Shikimate kinase poses a mixed chemical problem: at this site, greasy side chains lie beside acids, bases and exposed loop backbone. A binder must cover the nonpolar surface while giving partners to the polar groups it buries. Here the binder is a nanobody.

Target sequence: MAPVAVVLGVMGAGKTTIGAAVAEALGVPFADTDAIIEERAGKPIPEIFVDDGEAAFRALEREVVASSLRDFGGVLALGGGAILDDGTRKLLADHTVIYLSVELTDAIKRVGLGAGRPLLAINPRATLKYLLEQRRPLYLEVATHTITTDGREPEEIATEVVALLQSA

Starting nanobody: QVQLQESGGGLVQPGGSLRLSCTASESNIRILAMGWYRQISGKERELVARIKIADGIIDYSDSVKGRFTITRDNTKNTVYLQMNSLKRGDTAVYYCNAVILRSEYLVNIWGQGTQVTVSS

A model of the two together, with the target as the first chain:
Amino acid sequence: MAPVAVVLGVMGAGKTTIGAAVAEALGVPFADTDAIIEERAGKPIPEIFVDDGEAAFRALEREVVASSLRDFGGVLALGGGAILDDGTRKLLADHTVIYLSVELTDAIKRVGLGAGRPLLAINPRATLKYLLEQRRPLYLEVATHTITTDGREPEEIATEVVALLQSA
Amino acid sequence: QVQLQESGGGLVQPGGSLRLSCTASESNIRILAMGWYRQISGKERELVARIKIADGIIDYSDSVKGRFTITRDNTKNTVYLQMNSLKRGDTAVYYCNAVILRSEYLVNIWGQGTQVTVSS
């Protein structure tokens, strides 16, 4: 069972809220690879970086993404940095990939509304600007559909995504 | 892995001065903030001074304002804490902290701690 849709974007783009709404409307499960990584490691991702290093995190991420793309039959959200791996980008070519696009201003607002977001404590504008500039070309490379989210409610966006998936 | 190398602690009389330094070991890392925290015996770790790298904003705790100065070496991942007019209440283990960006995650890196003792 392969995912019915893969959802990508930077933090603040609405992957979890919109992805879960799309999954609900389609009657399929929702999963987030970052959550699966944390479950497998038994600890939060920042602790993986401290204890085991970036290379170990990336190896686990590649494995979780590959197995999910093979075996998860729902809506799958990927961590924002998953597309940094070339092998992951090649696997995504065989899937329906929804890039949730967001401009910096809206990303900042949305991250600020999330509970427990570390970006609220440290330079959120500069951090999001850096992430978006580095990653947007890679998101565009793999996207089947690019959906602009700025100024829109999650339910409206989810309805558009469902329509796209059902018209294919 | 990123490591923080700290130096500069020791024993000093009230009114004296010490300078702490801290260097992040890895090049080409994106550091968002660096600073110093301290743990006074029997208390929780508390902020002393912090520089946010992107905007240069410095935060000092009220107990050290005017006496401590944090500076950054623009050519290295190094911060310094100049501690002047030291008081017995400044006795603590001082920990360097760096907040770094790994992928999209903020990671707190801590030094091993440096003892500063102010005694008459």

Numbering runs sequentially along each chain rather than by an antibody scheme. Every structure and binding outcome here is a prediction, with no experiment behind it. Each trial mutates the baseline, the best nanobody so far, and only improvements carry forward.

Q: Is the L32→A variant, altered in CDR1, a poorer binder than the baseline?

A: Yes, it is predicted to be poorer. L32 rests against target I122, and its backbone hydrogen-bonds to target N123. The variant cannot be placed reliably, but alanine may be too short to preserve the packing.

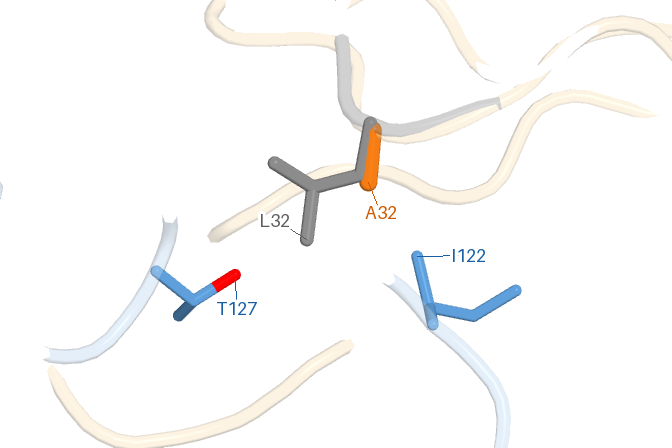
L32→A overlaid on the baseline pose near target I122 and T127, with the old side chain gray, the new orange and target residues blue. Here and below, any dashes link polar atoms that lie close in one sampled model; a bond that most other predictions lack is treated as absent in the text.

Q: What does L101→I in CDR3 do to binding?

A: It impairs predicted binding. L101 nestles against target T127, Y130 and L131. Isoleucine's contacts are uncertain, though branching nearer the backbone may spoil that fit.

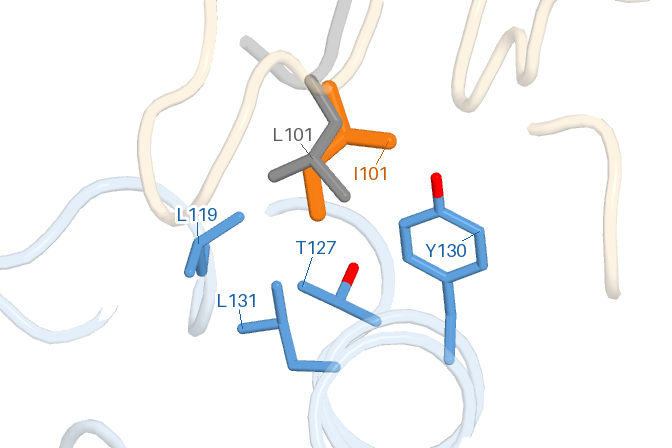
L101→I beside target T127, Y130 and L131.

Q: In which direction do R30→V in CDR1 and Y105→K in CDR3 push binding?

A: Downward, in the model, with no dependable pose. R30 touches target Y130, while Y105 hydrogen-bonds to target D34 and covers I45, F49 and F57. Losing the ring is a plausible cost, but either mutation could be responsible.

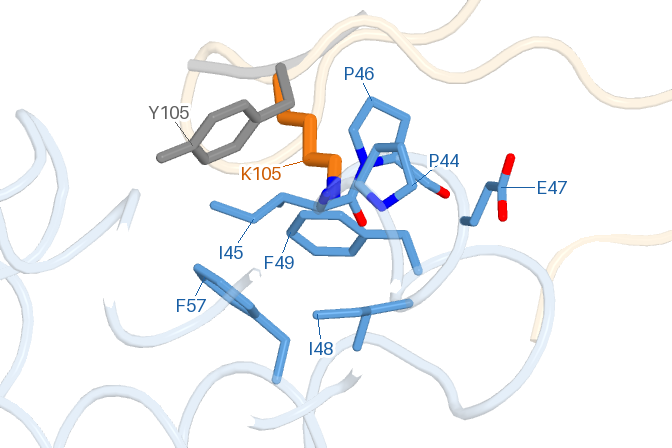
Y105→K overlaid on the baseline pose near target I45, F49 and F57.

Q: Would V107→L in CDR3 hurt how the nanobody sticks?

A: Yes, it is predicted to hurt. V107 sits against target P46 and F49. Leucine's placement is unresolved; it may be too bulky here.

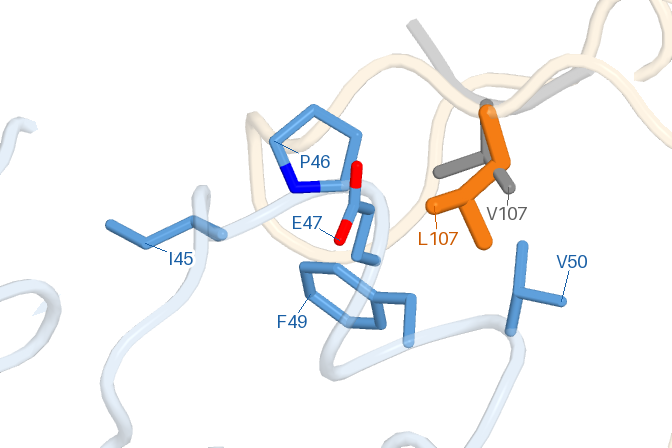
V107→L overlaid on the baseline pose near target P46 and F49.

Q: Does D55→Q in CDR2 make a poorer binder?

A: No, a better one by prediction, and it becomes the baseline. D55 only grazes target N123, whereas glutamine hydrogen-bonds to it, perhaps helped in this pose by its longer reach.

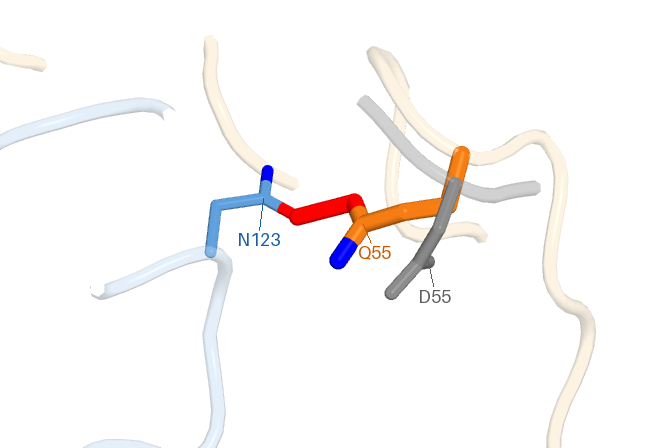
D55→Q beside target N123.

Q: What do A54→T in CDR2 and S103→V and V107→I in CDR3 do to binding?

A: They greatly impair predicted binding, leaving no trustworthy pose. A54 hardly meets the target and V107 lies on target P46 and F49, while S103 hydrogen-bonds to target R58 and R135. Valine lacks serine's hydroxyl, a possible cause that this trial cannot isolate.

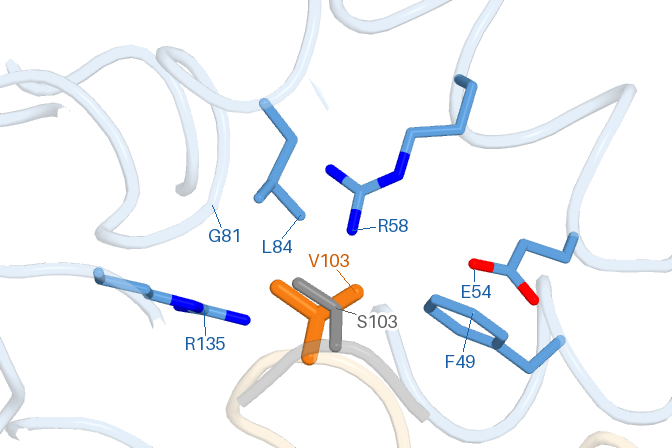
S103→V overlaid on the baseline pose near target R58 and R135.

Q: In which direction does L32→Q push binding?

A: Upward, as computed, so the baseline takes Q32. It still packs against target I122 and trades the backbone bond to target N123 for a hydrogen bond to T127. Elsewhere, binder E104 gains contact with target M11, and binder K52 loses a bond to target A121. Unlike alanine, glutamine seems to supply both length and a useful polar tip.

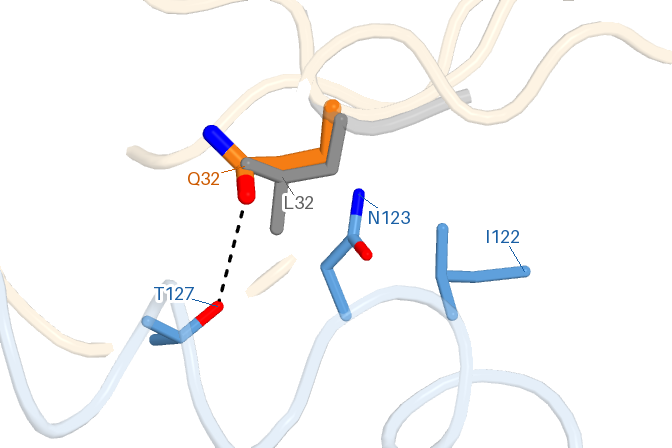
L32→Q beside target I122, N123 and T127.

Q: Would R30→P with R102→F in CDR3 hurt binding?

A: Yes, the pair is predicted to hurt badly. R30 leans on target Y130, and R102 contacts target F49 and salt-bridges to E54. No reliable pose emerges, but losing that bridge may be costly in this baseline.

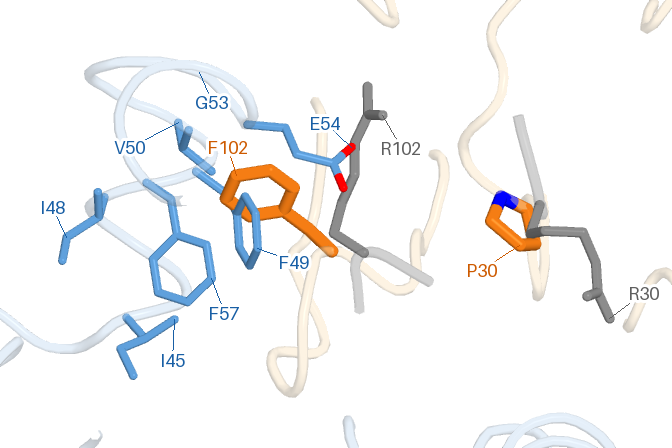
R102→F and R30→P overlaid on the baseline pose, with target F49, E54 and F57.

Q: Is the L101→M variant a poorer binder than the baseline?

A: Yes, far poorer in the prediction, and its pose is uncertain. L101 here contacts target T127 and Y130. Since isoleucine also loses ground, leucine's shape probably matters beyond its greasiness.

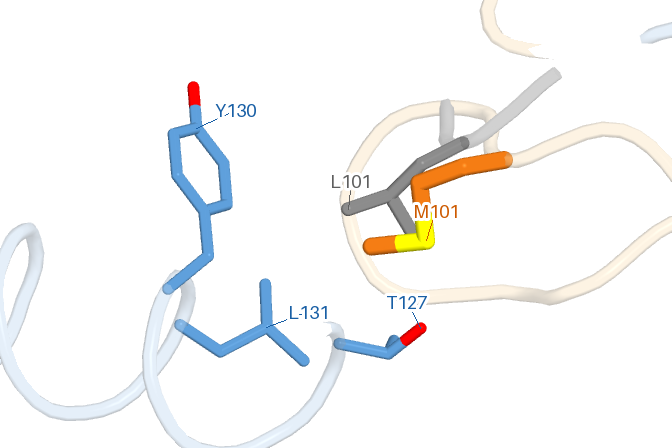
L101→M beside target T127, Y130 and L131.

Q: What do S103→Y and N108→L, both in CDR3, do to binding?

A: They sharply impair modelled binding. S103 bonds to target R58 and R135, while N108 merely brushes target V50 and L119. Tyrosine may crowd serine's site, though two mutations and no credible pose leave the cause open.

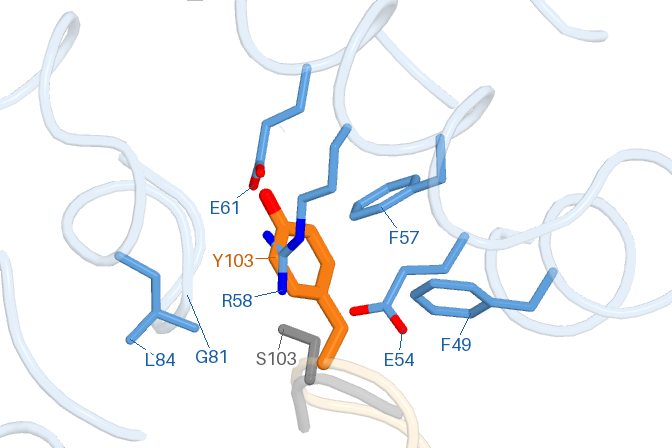
S103→Y overlaid on the baseline pose near target F57, R58 and E61.

Q: In which direction do S103→R and L106→E in CDR3 push binding?

A: Upward, by prediction, and both join the baseline. R103 gives up serine's bonds to target R58 and R135, but lies along target F57, G81 and L84 and salt-bridges to E61, despite the like charge of nearby R58. L106 touches only target L120; E106 also contacts target A121 and I122 and hydrogen-bonds to their backbone, whose amides suit a carboxylate. Either mutation, or both, could drive the gain.

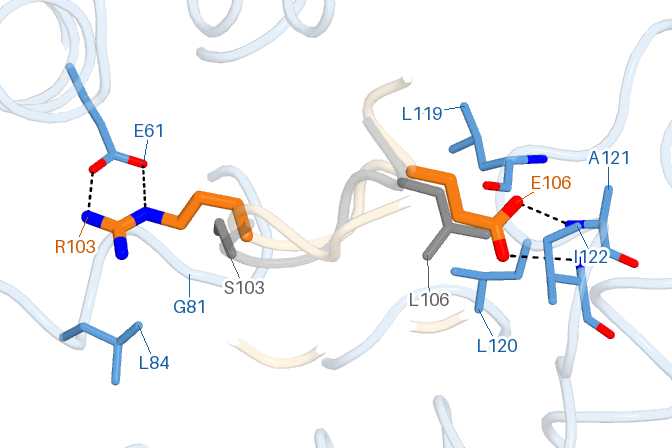
S103→R and L106→E with target E61, L84, A121 and I122.

Q: Would R30→P, Q55→D and R102→F together hurt binding?

A: No, they are predicted to help, and all three enter the baseline. P30 keeps the contact with target Y130. Q55 by now only touches target N123, while D55 hydrogen-bonds to it, so length is not essential. F102 forfeits the salt bridge but spreads over target I45, F49, E54 and F57. Binder I29 and I100 also gain contact with target F49.

R30→P and R102→F fared badly earlier, so context seems to matter, possibly the presence of R103 and E106.

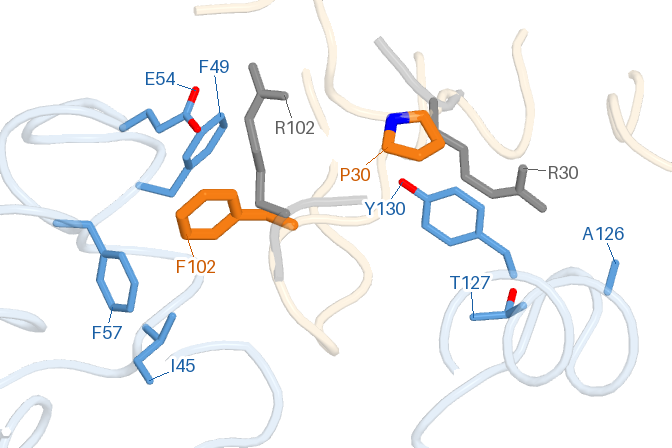
R102→F and R30→P with target I45, F49, F57 and Y130.

Q: Do R103→L and E106→W make a poorer binder?

A: Yes, a far poorer one as modelled, with no convincing pose. Leucine cannot salt-bridge to target E61, and tryptophan offers no carboxylate to the backbone of target A121 and I122. Either loss could explain the drop.

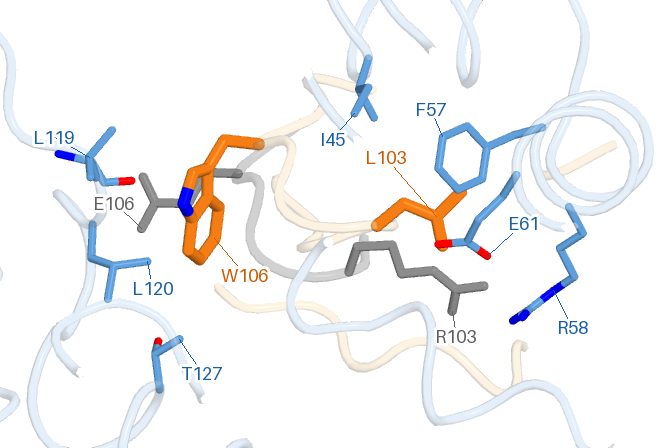
R103→L and E106→W overlaid on the baseline pose near target E61 and L120.

Q: What do P30→R, F102→L and R103→Q do to binding?

A: They severely impair computed binding. R30 still meets target Y130, but L102 keeps only target F49 from the ring's patch. Q103 loses target L84 and replaces the salt bridge to E61 with a hydrogen bond. Thinner packing and lost charge pairing may both contribute.

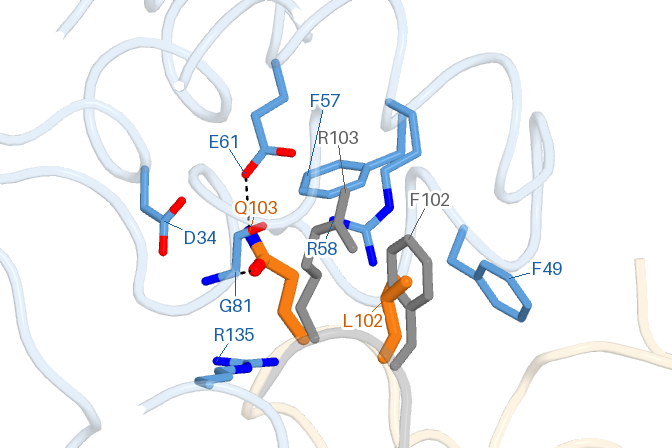
R103→Q and F102→L with target F49, F57 and E61.

Q: In which direction does E104→W in CDR3 push binding?

A: Steeply downward, in the model. E104 salt-bridges to target R135 and hydrogen-bonds to the backbone of target M11. Tryptophan covers target V10, M11, G80, L131 and R135 but makes neither bond, and binder Y105 loses its bond to target D34. Broader packing apparently cannot repay those losses.

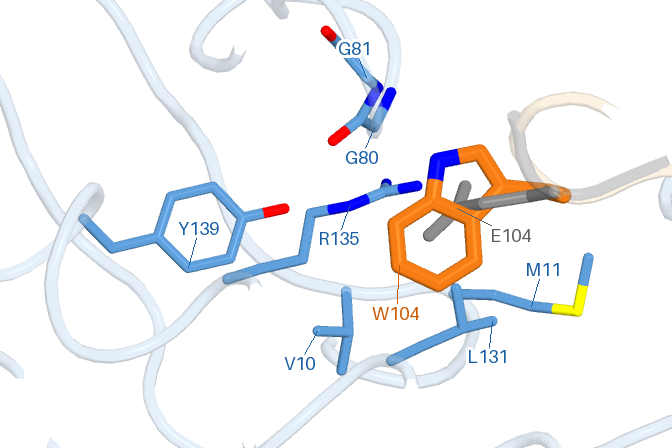
E104→W beside target V10, M11 and R135.

Q: Would P30→V, F102→L and E106→Y hurt how the nanobody sticks?

A: Yes, they are expected to hurt greatly. They replace the proline on target Y130, the ring on target F49 and F57, and the carboxylate at target A121 and I122. The new contacts cannot be read with confidence, so no single cause stands out.

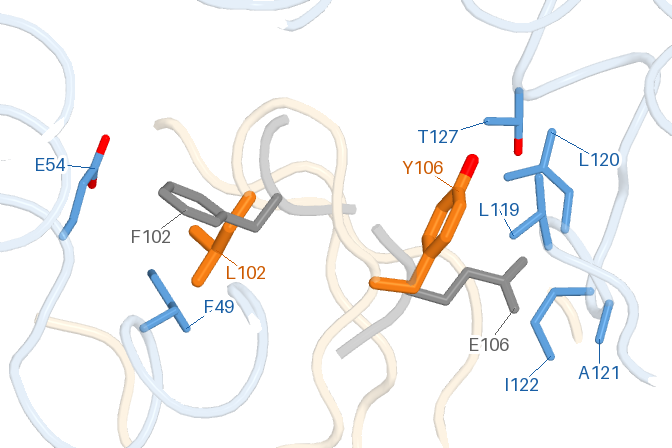
E106→Y and F102→L overlaid on the baseline pose near target F49, A121 and I122.

Q: Is the E104→R variant a poorer binder than the baseline?

A: Yes, it is predicted to be much poorer. Arginine touches target M11 but loses the backbone bond and the bridge to target R135, and binder Y105 again loses its bond to target D34. Together with the tryptophan result, this suggests that the negative charge matters.

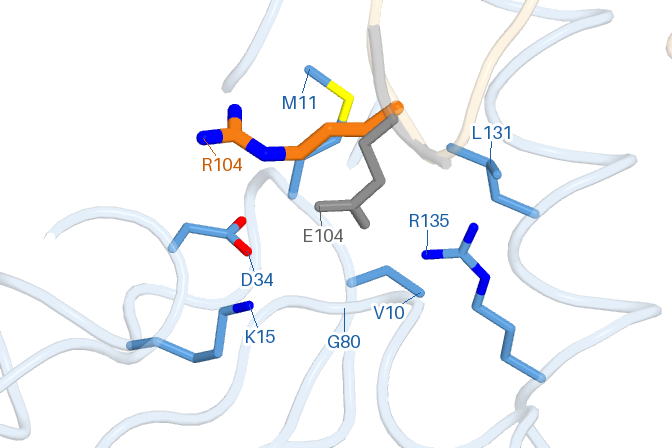
E104→R beside target M11, K15 and R135.

Q: What do I29→E in CDR1 and E106→I do to binding?

A: They strongly impair predicted binding. I29 rests on target F49, whereas E29 sits near the like charge of target E54. I106 loses glutamate's backbone bonds and only skims target P46 and L119. Binder Q32, A33 and V99 also lose contact with target I122, suggesting a wider loosening.

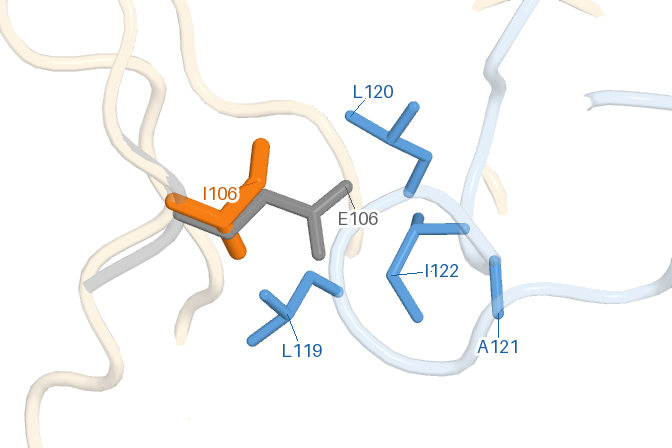
E106→I beside target L119, L120, A121 and I122.

The best design overall carries R30→P, L32→Q, R102→F, S103→R and L106→E, with position 55 back at aspartate. It is predicted to bind far better than the start, and its modelled interface is moderately confident.

Final nanobody: QVQLQESGGGLVQPGGSLRLSCTASESNIPIQAMGWYRQISGKERELVARIKIADGIIDYSDSVKGRFTITRDNTKNTVYLQMNSLKRGDTAVYYCNAVILFREYEVNIWGQGTQVTVSS

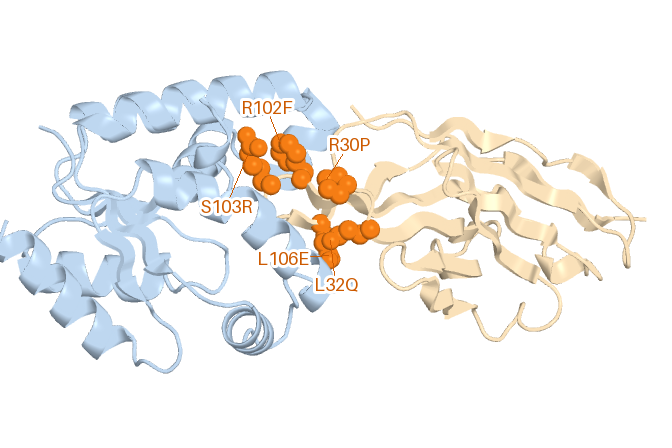
The final complex, with the target pale blue, the binder pale orange and side chains that differ from the start as orange spheres.

The predictions favor a CDR3 that matches each patch of this target: leucine at 101 against target T127, Y130 and L131, an aromatic ring at 102 over target F49 and F57, tyrosine at 105 for target D34, and compact valine at 107 on target P46. Among these they favor charges with partners: arginine at 103 for target E61, glutamate at 104 for target R135, and glutamate at 106 for the backbone of target A121 and I122. The preferences at 102, 103, 105 and 106 rest on combined mutations, and the ring at 102 appears to depend on its neighbors.

Around that core, binder I29 and P30 supply nonpolar contact, while Q32 and D55 hydrogen-bond to target T127 and N123. The predictions disfavor shrinking 32, reshaping 101, enlarging 107, or exchanging the charges at 103, 104 and 106 for greasy bulk.